Questions a nanobody must answer on the small subunit of acetolactate synthase 2

What chemical problem does this site pose? The target is the acetolactate synthase 2 small subunit from Alteromonadaceae, and the binder is a nanobody. The site mixes greasy side chains with charged ones of both signs, and its strands also carry backbone groups that can hydrogen-bond. A binder must cover the grease without burying a charge that has no partner.

Target sequence: MNYQIDLLLADQPAVLERVLQTTRYRGFRINQLNMQPTASQLKVSMQVYGKQPINILTTQLHKLYDLASLECQAQQNSTLGRRSLAAQTLPKTA
Starting nanobody: QVQLVESGGGLVQPGGSLRLSCAASGFLIQYYESYWVRQAPGKGPEWLSHMSKYRGDTKYTDSVKGRFTISRDNAKNTLYLQMNSLKPDDTAVYYCVAESVINRGLKYWGQGTQVTVSS

This is the structural model for those sequences.
């Protein structure tokens, strides 16, 4: 199963290495990774693959000292996030 | 595929109760800010309740505080709204919303469930 994991971390040395170590130690393969500095934080976006339940990884990532936020979605062959917002916009009647 | 699906709406008499469910698929709802929003005919959306990601701290608008309770079951990947002491003014389409803090501006909406409170 493929998952997209997005993280906001404190922008400190070795923070990315800790994310990578945790991910591989829990038996997940990293297929894609993007890293962007933002203000005083580091945004890490990674696509991971594993046969194990994703909560094995997300629980451990959540425990990282430098973690500010974690978000996770199952990744399939689509751009569902944008379609869901567009298709389900509330009616406007003001 | 990322989806939110509301259920549990229906017709209920004033003073009655309903429990709405919002089943999430394609993402882990516990890692997103969660909301219940309603829209009555001819009115703009009203953001009723919020549950924070991770900790699950809750907030409510004054019109529903004490009557509505937001909750989350992480194992079922489902958000709930318990609605008690329903009034005709609560008649609306109810939506659950998940918000990505990391990717600002991304909100996932359900299709809505109708709640009608009338004699």
């Amino acid at each position: 199963m493929n998952y997209q994991i997005d993280l906001l971390l404190a922008d400190q040395p070795a923070v990315l290495e800790r994310v990578l170590q945790t991910t591989r130690y829990r038996g997940f393969r990293i297929n894609q990774l993007n890293m962007q500095p933002t203000a005083s934080q580091l945004k890490v976006s990674m696509q991971v693959y594993g046969k194990q339940p994703i909560n094995i990884l997300t629980t451990q990532l959540h425990k990282l000292y430098d973690l500010a936020s974690l978000e996770c979605q199952a990744q399939q062959n689509s751009t569902l996030g944008r379609r869901s917002l567009a298709a389900q916009t509330l009616p406007k009647t003001a | 595929q990322v989806q939110l699906v509301e259920s549990g709406g229906g017709l209920v008499q004033p003073g009655g109760s309903l429990r709405l469910s919002c089943a999430a698929s394609g993402f882990l709802i516990q890692y997103y800010e969660s909301y219940w929003v309603r829209q009555a005919p001819g009115k703009g959306p009203e953001w009723l309740s919020h549950m924070s990601k991770y900790r699950g701290d809750t907030k409510y608008t004054d019109s529903v505080k004490g009557r509505f309770t937001i909750s989350r079951d992480n194992a079922k990947n489902t958000l709930y709204l318990q609605m008690n002491s329903l009034k005709p003014d609560d008649t609306a389409v109810y939506y659950c919303v998940a918000e990505s803090v990391i990717n600002r501006g991304l909100k996932y909406w359900g299709q809505g469930t109708q709640v009608t409170v009338s004699s």

On the target, L7, L8, V44 and L70 offer grease, D6 and E71 are negative, and K43, R82 and R83 are positive. T58 and H62 lie on a neighbouring helix. Binder residues are numbered sequentially along the chain. All structures and outcomes here are computed by a model, not measured in a laboratory. The starting nanobody is the first baseline, and the model cannot place it reliably on the target, so its contacts are unknown.

What if two arginines enter CDR1, through G26R and F27R? The old glycine and phenylalanine have no dependable contacts to compare. This variant is predicted to bind more weakly, and the baseline stays. The new arginines have no reliable placement either. Two added positive charges may suit a surface containing R82 and R83 poorly, but the contacts cannot confirm it.

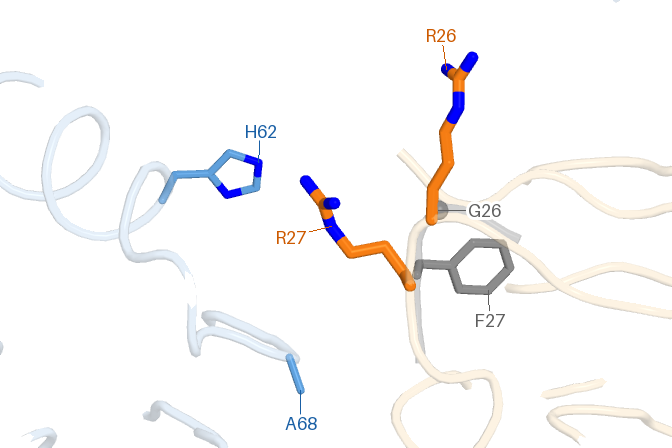
Close-up of G26R and F27R, with the old binder laid onto the new pose: old side chains gray, new ones orange, and target residues H62 and A68 blue. These views use one predicted model apiece and draw its polar contacts as dashes; the discussion ignores those that don't recur across predictions.

What if CDR3 becomes more polar, through S100H and I102N? Neither S100 nor I102 has a known partner in the baseline. Predicted affinity falls, so the baseline is kept. The replacements remain without a trustworthy position, and the contacts offer no explanation. Losing the greasy isoleucine is one possible cost.

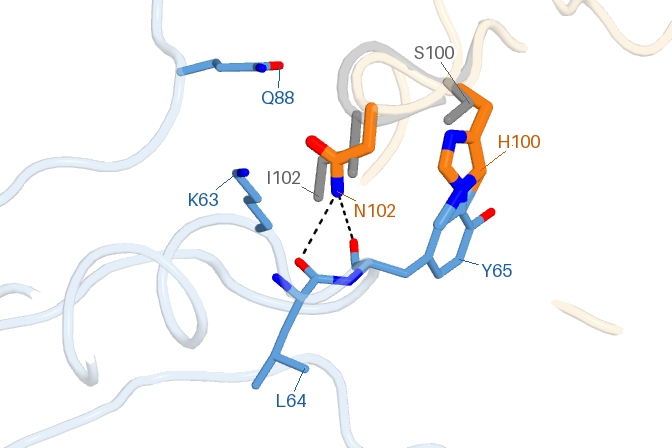
Close-up of S100H and I102N, with the old binder laid onto the new pose and target residues K63, L64, Y65 and Q88.

Does CDR3 do better with V101H and I102K? Both old residues are greasy, with contacts still unresolved. The variant comes out behind in the prediction and is not carried forward. No dependable new contacts appear. Both replacements trade grease for polarity, which may be unhelpful here, though the pair cannot show which one matters.

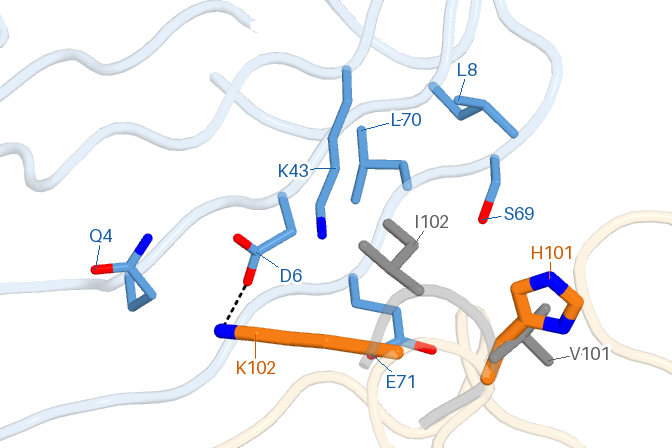
Close-up of V101H and I102K with target residues Q4, D6, L8, K43, S69, L70 and E71.

Can S100 carry one more methyl group, as in S100T? This replacement stands alone, and the serine's contacts are unknown. Predicted binding is weaker, and the baseline is unchanged. Threonine keeps the hydroxyl, so the added bulk is a plausible cause, but without a reliable pose this is only a guess.

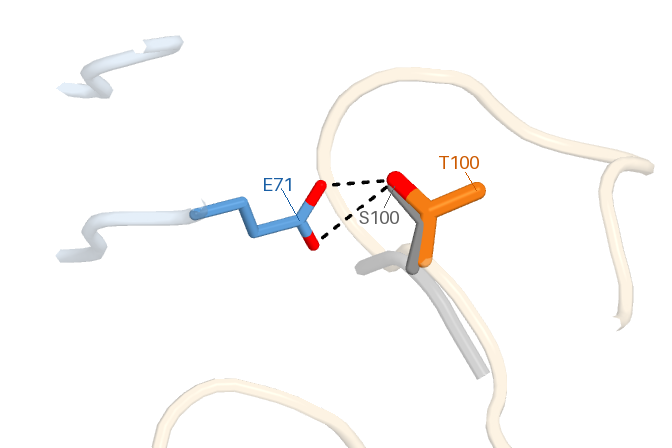
Close-up of S100T with target residue E71.

What does a single methyl group do at the start of CDR1, as in G26A? Again the replacement is alone, and G26 has no established contact. Predicted affinity is essentially level, and the baseline stays. Alanine brings neither charge nor much surface, which fits so small an effect, though its position is also uncertain.

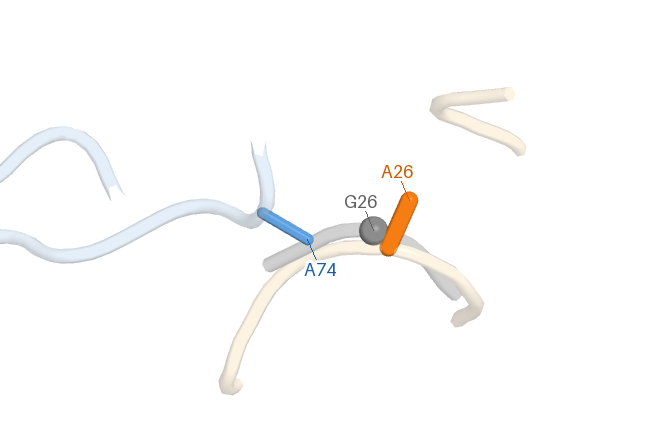
Close-up of G26A with target residue A74.

What if an acid enters CDR1 while a large aromatic enters CDR3, through G26E and I102W? The old glycine and isoleucine still have no dependable contacts. This variant is predicted to bind far more tightly and becomes the baseline. The model now places the binder with confidence. E26 forms a salt bridge with the target's R83 and a backbone-to-backbone hydrogen bond with A74. W102 lies against D6, L7, L8, K43, V44 and S45, while its backbone hydrogen-bonds to K43 and E71. Opposite charges and a broad greasy ring likely both help, but the pair does not divide the credit.

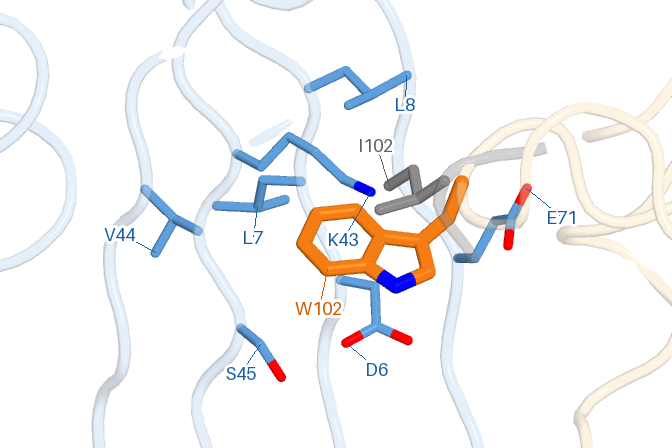
Close-up of I102W with target residues D6, L7, L8, K43, V44, S45 and E71.

Would tryptophan serve better than tyrosine in CDR1, as in Y31W? Y31 hydrogen-bonds to T58 and rests against T58, L70, E71 and C72. With the replacement, predicted binding is much weaker, so the baseline stays. W31 keeps those neighbours and adds H62, but loses the hydrogen bond. The binder also settles differently, and W102 gives up its backbone bond to K43. Those losses may contribute, yet they hardly account for so large a fall.

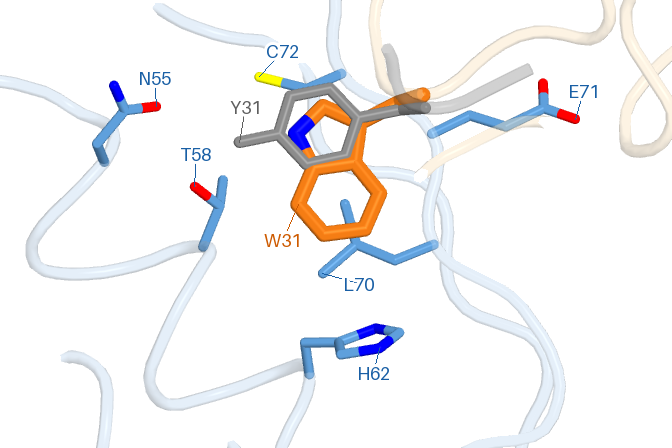
Close-up of Y31W with target residues N55, T58, H62, L70, E71 and C72.

Can a smaller greasy residue replace the phenylalanine in F27L? F27 lies against the target's Q73. This single replacement is predicted to boost binding, and L27 joins the baseline. The leucine only grazes C72 and Q73, so it gains no obvious contact. The recorded contacts do not explain the improvement.

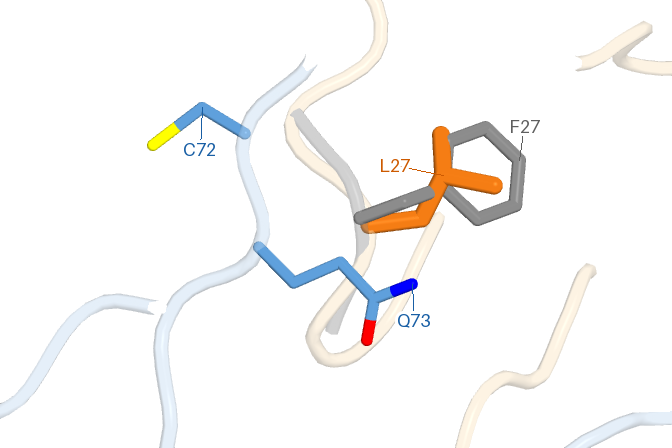
Close-up of F27L with target residues C72 and Q73.

Does Y31W behave differently now that L27 is present? Y31 still bonds to T58 and covers T58, L70, E71 and C72. This time the prediction is about even, and the baseline keeps its tyrosine. W31 again adds H62 and loses the bond to T58. K53 gains a hydrogen bond to the backbone of L70, while Y54 loses its own bond there and its contact with L70, and L28 leaves Q73. These exchanges plausibly cancel.

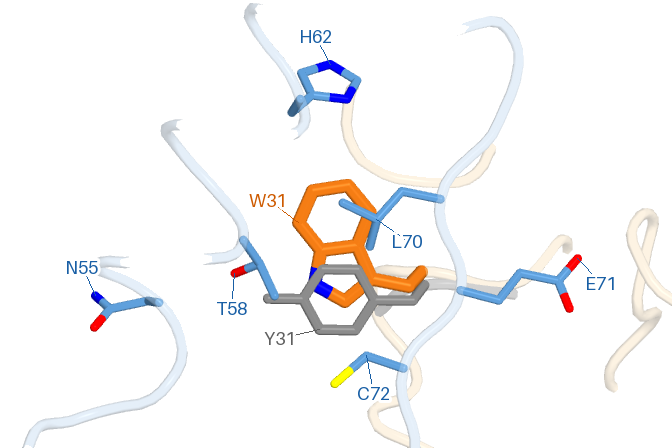
Close-up of Y31W on the L27 baseline, with target residues N55, T58, H62, L70, E71 and C72.

What if two aromatic residues lose their polar groups, through Y54F and W102F? Y54 touches H62 and L70 and hydrogen-bonds to the backbone of L70. W102 covers D6, L7, L8, K43 and S45, bonds to the backbone of L7, and uses its own backbone to bond with K43 and E71. The variant comes out far behind in the prediction, leaving the baseline as it was. F54 keeps its neighbours and F102 keeps many, adding S69, L70 and E71, but all those hydrogen bonds disappear. R104 also moves away from the similarly charged K43, without rescuing the result. Phenylalanine cannot replace tryptophan's polar NH, a likely part of the loss.

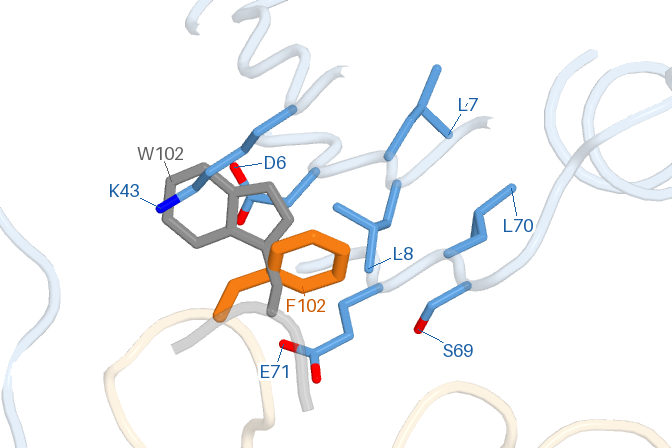
Close-up of W102F with target residues D6, L7, L8, K43, S69, L70 and E71.

Can smaller side chains do the work at Y32A and K53S? Y32 lies over E71 and C72 and bonds to the backbone of C72. K53 hydrogen-bonds to S69 and forms a salt bridge with E71. Predicted affinity falls sharply, and the baseline remains. The model loses its dependable placement of both residues. Alanine removes an aromatic ring and serine removes a positive charge, so lost partners are a reasonable explanation, without separating the two.

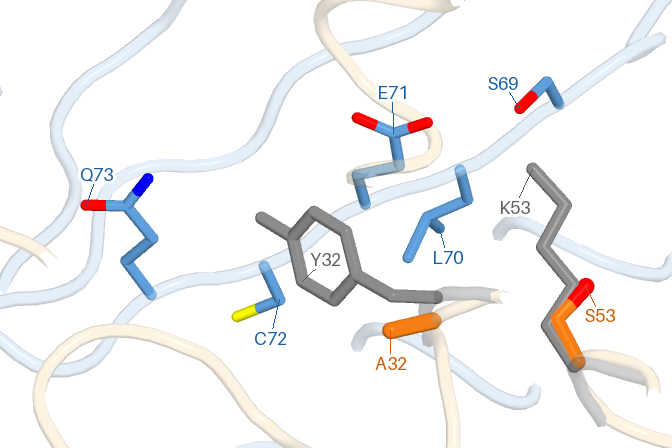
Close-up of Y32A and K53S, with the variant laid onto the earlier design's pose and target residues S69, L70, E71, C72 and Q73.

What if the bulk is redistributed by Y31L and S100Y? Y31 bonds to T58 and covers T58, L70, E71 and C72, while S100 hydrogen-bonds to E71. This variant is predicted to bind much more weakly, so neither replacement is retained. Neither new residue has a reliable position. Leucine lacks a hydroxyl and an aromatic ring, and tyrosine is far bulkier than serine; either change could disturb the fit.

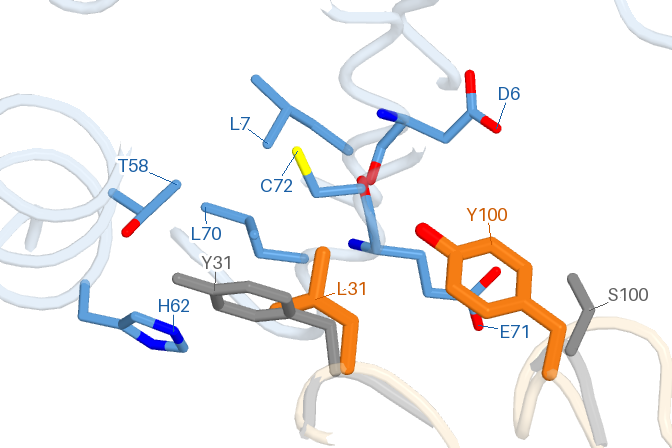
Close-up of Y31L and S100Y, with the variant laid onto the earlier design's pose and target residues D6, L7, T58, H62, L70, E71 and C72.

Can histidine and isoleucine stand in through K53H and W102I? K53 bonds to S69 and pairs with E71. W102 covers D6, L7, L8, K43 and S45, with its side chain bonded to the backbone of L7 and its backbone bonded to K43 and E71. The replacements are predicted to diminish binding greatly, and the baseline holds. Both contacts become uncertain. Histidine is less reliably positive than lysine, and isoleucine has no aromatic ring or polar NH, so both may contribute.

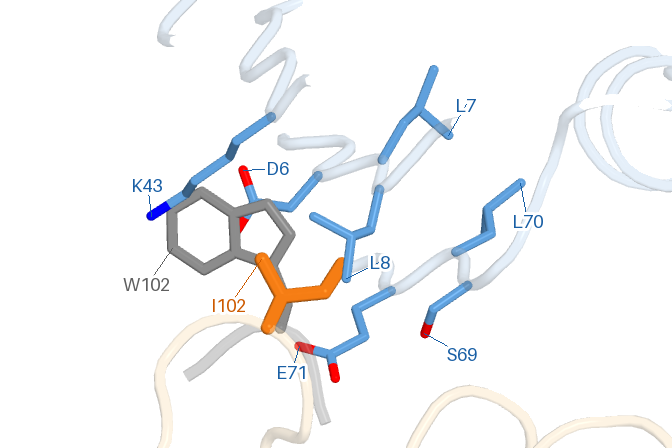
Close-up of W102I with target residues D6, L7, L8, K43, S69, L70 and E71.

Does the aromatic ring near the end of CDR3 matter, as tested by Y108L? Y108 makes only slight contact with Q73. Predicted binding is nearly unchanged, and the baseline keeps Y108. L108 slightly touches Q88 instead, and W109 gains contact with P91. With so little contact before or after, a small effect is unsurprising.

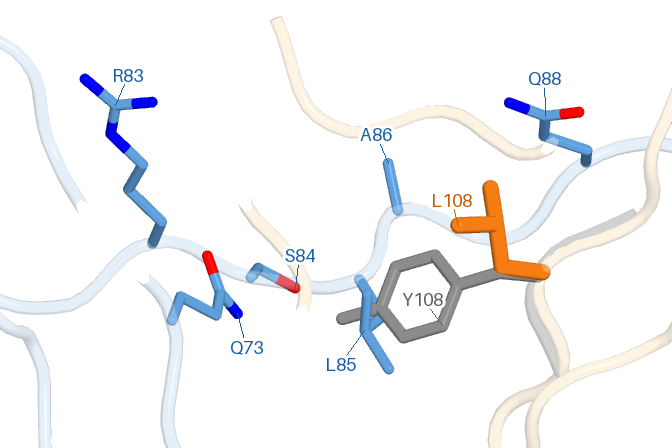
Close-up of Y108L with target residues Q73, R83, S84, L85, A86 and Q88.

What if Y31W is paired with Y54P? Y31 bonds to T58 and covers T58, L70, E71 and C72; Y54 touches H62 and L70 and bonds to the backbone of L70. Together the replacements come out ahead in the prediction, and both enter the baseline. W31 covers T58, H62, L70 and E71, while P54 keeps only H62. Y32 and Y108 gain hydrogen bonds to Q73, and K53 gains one to the backbone of L70. L28 loses contact with Y3 and Q73, but R104 no longer crowds K43. New hydrogen bonds and less charge repulsion may outweigh the losses.

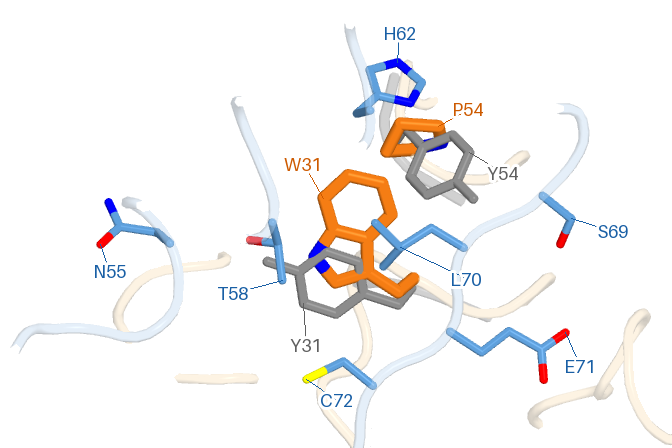
Close-up of Y31W and Y54P with target residues N55, T58, H62, S69, L70, E71 and C72.

What happens when grease is removed in CDR1 and enlarged in CDR3, through L28G and L106F? L28 touches C72 and shares a backbone-to-backbone hydrogen bond with it; L106 lightly meets A86 and Q88. Predicted binding is far weaker, and the baseline stays. G28 keeps the backbone bond but loses the side-chain contact, and F106 meets only Q88, lightly. The binder shifts, and Y32 and Y108 lose their bonds to Q73. Lost greasy contact at position 28 may contribute, but the pair leaves the cause open.

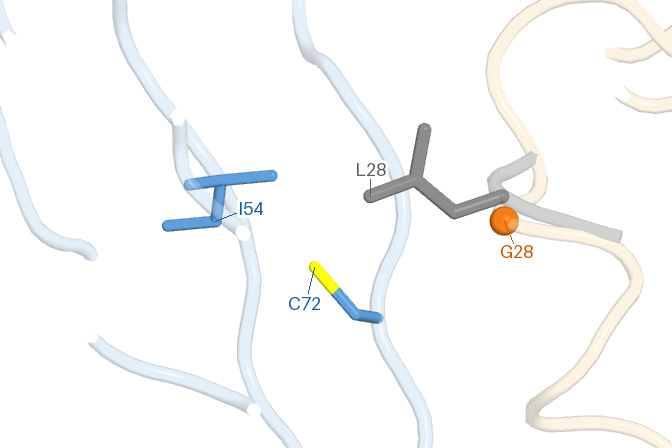
Close-up of L28G with target residues I54 and C72.

Would longer or more polar side chains help through P54R and L106Q? P54 rests against H62, and L106 lightly meets A86 and Q88. The variant is predicted to bind much more weakly and is set aside. R54 still reaches H62, but Q106 has no lasting partner. The binder shifts again, losing the bonds from Y32 and Y108 to Q73 and from K53 to the backbone of L70. Polar glutamine may suit greasy A86 less well than leucine, though that alone seems too little to explain the fall.

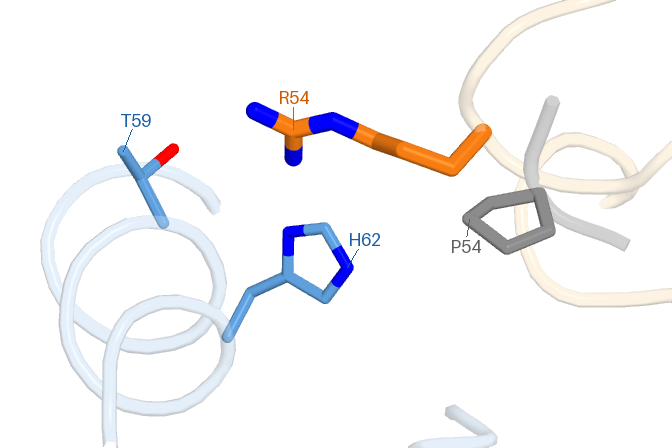
Close-up of P54R with target residues T59 and H62.

What if CDR3 sheds a charge and a hydroxyl, through R104G and Y108I? R104 has no lasting target contact, while Y108 hydrogen-bonds to Q73. Predicted binding is stronger, and both replacements join the baseline. G104 still has no partner, and I108 now rests against Q88. Elsewhere V2 meets L85, E26 regains its salt bridge with R83 and L28 returns to Y3, although Y32 loses its bond to Q73. The added greasy and charged contacts likely help, but the credit cannot be divided.

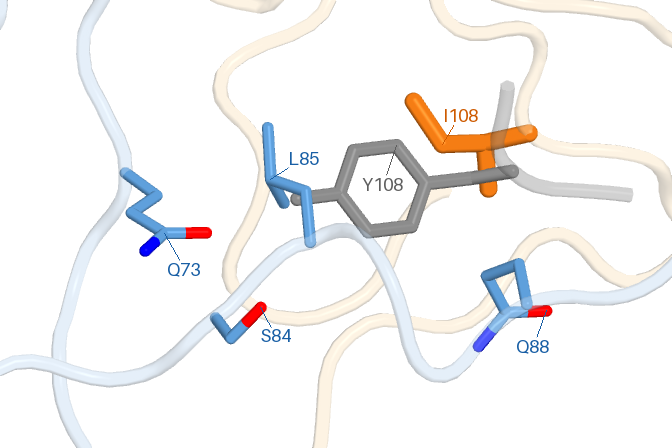
Close-up of Y108I with target residues Q73, S84, L85 and Q88.

Which design is best overall? It is this last one, with a large predicted gain over the starting nanobody.

Final nanobody: QVQLVESGGGLVQPGGSLRLSCAASELLIQWYESYWVRQAPGKGPEWLSHMSKPRGDTKYTDSVKGRFTISRDNAKNTLYLQMNSLKPDDTAVYYCVAESVWNGGLKIWGQGTQVTVSS

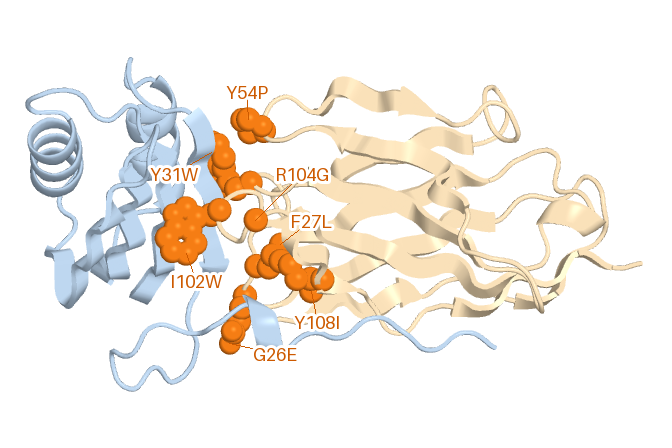
The whole final complex, with the target pale blue, the binder pale orange, and side chains that differ from the start shown as orange spheres.

What does this target want from a binder? The predictions favor tryptophan at position 102, where it covers L7, L8 and the neighbouring strand residues while hydrogen-bonding to their backbone. Asparagine, lysine, phenylalanine and isoleucine there all belong to weaker variants, though each was tested with a partner.

Around the target's E71, they favor lysine at 53 and a small serine at 100. Threonine alone weakens the prediction at 100; the serine and histidine tried at 53 came in pairs. An aromatic residue at 32 also looks useful, but its loss was never tested alone.

Position 31 favors an aromatic residue whose value depends on its surroundings: tryptophan falls behind, draws level or joins a gain as the baseline changes. Proline at 54 is favored only as part of that gain, and leucine at 27 has the clearer support of a single replacement. Leucines at 28 and 106 are worth keeping, with the doubt that paired tests leave.

Glutamate at 26 suits R83, whereas arginine there appears in a weaker pair. Position 108 is tolerant, and isoleucine works alongside glycine at 104. What to avoid, then, is extra positive charge near R83 or K43, added bulk at 100, and the loss of the broad aromatic surface at 102.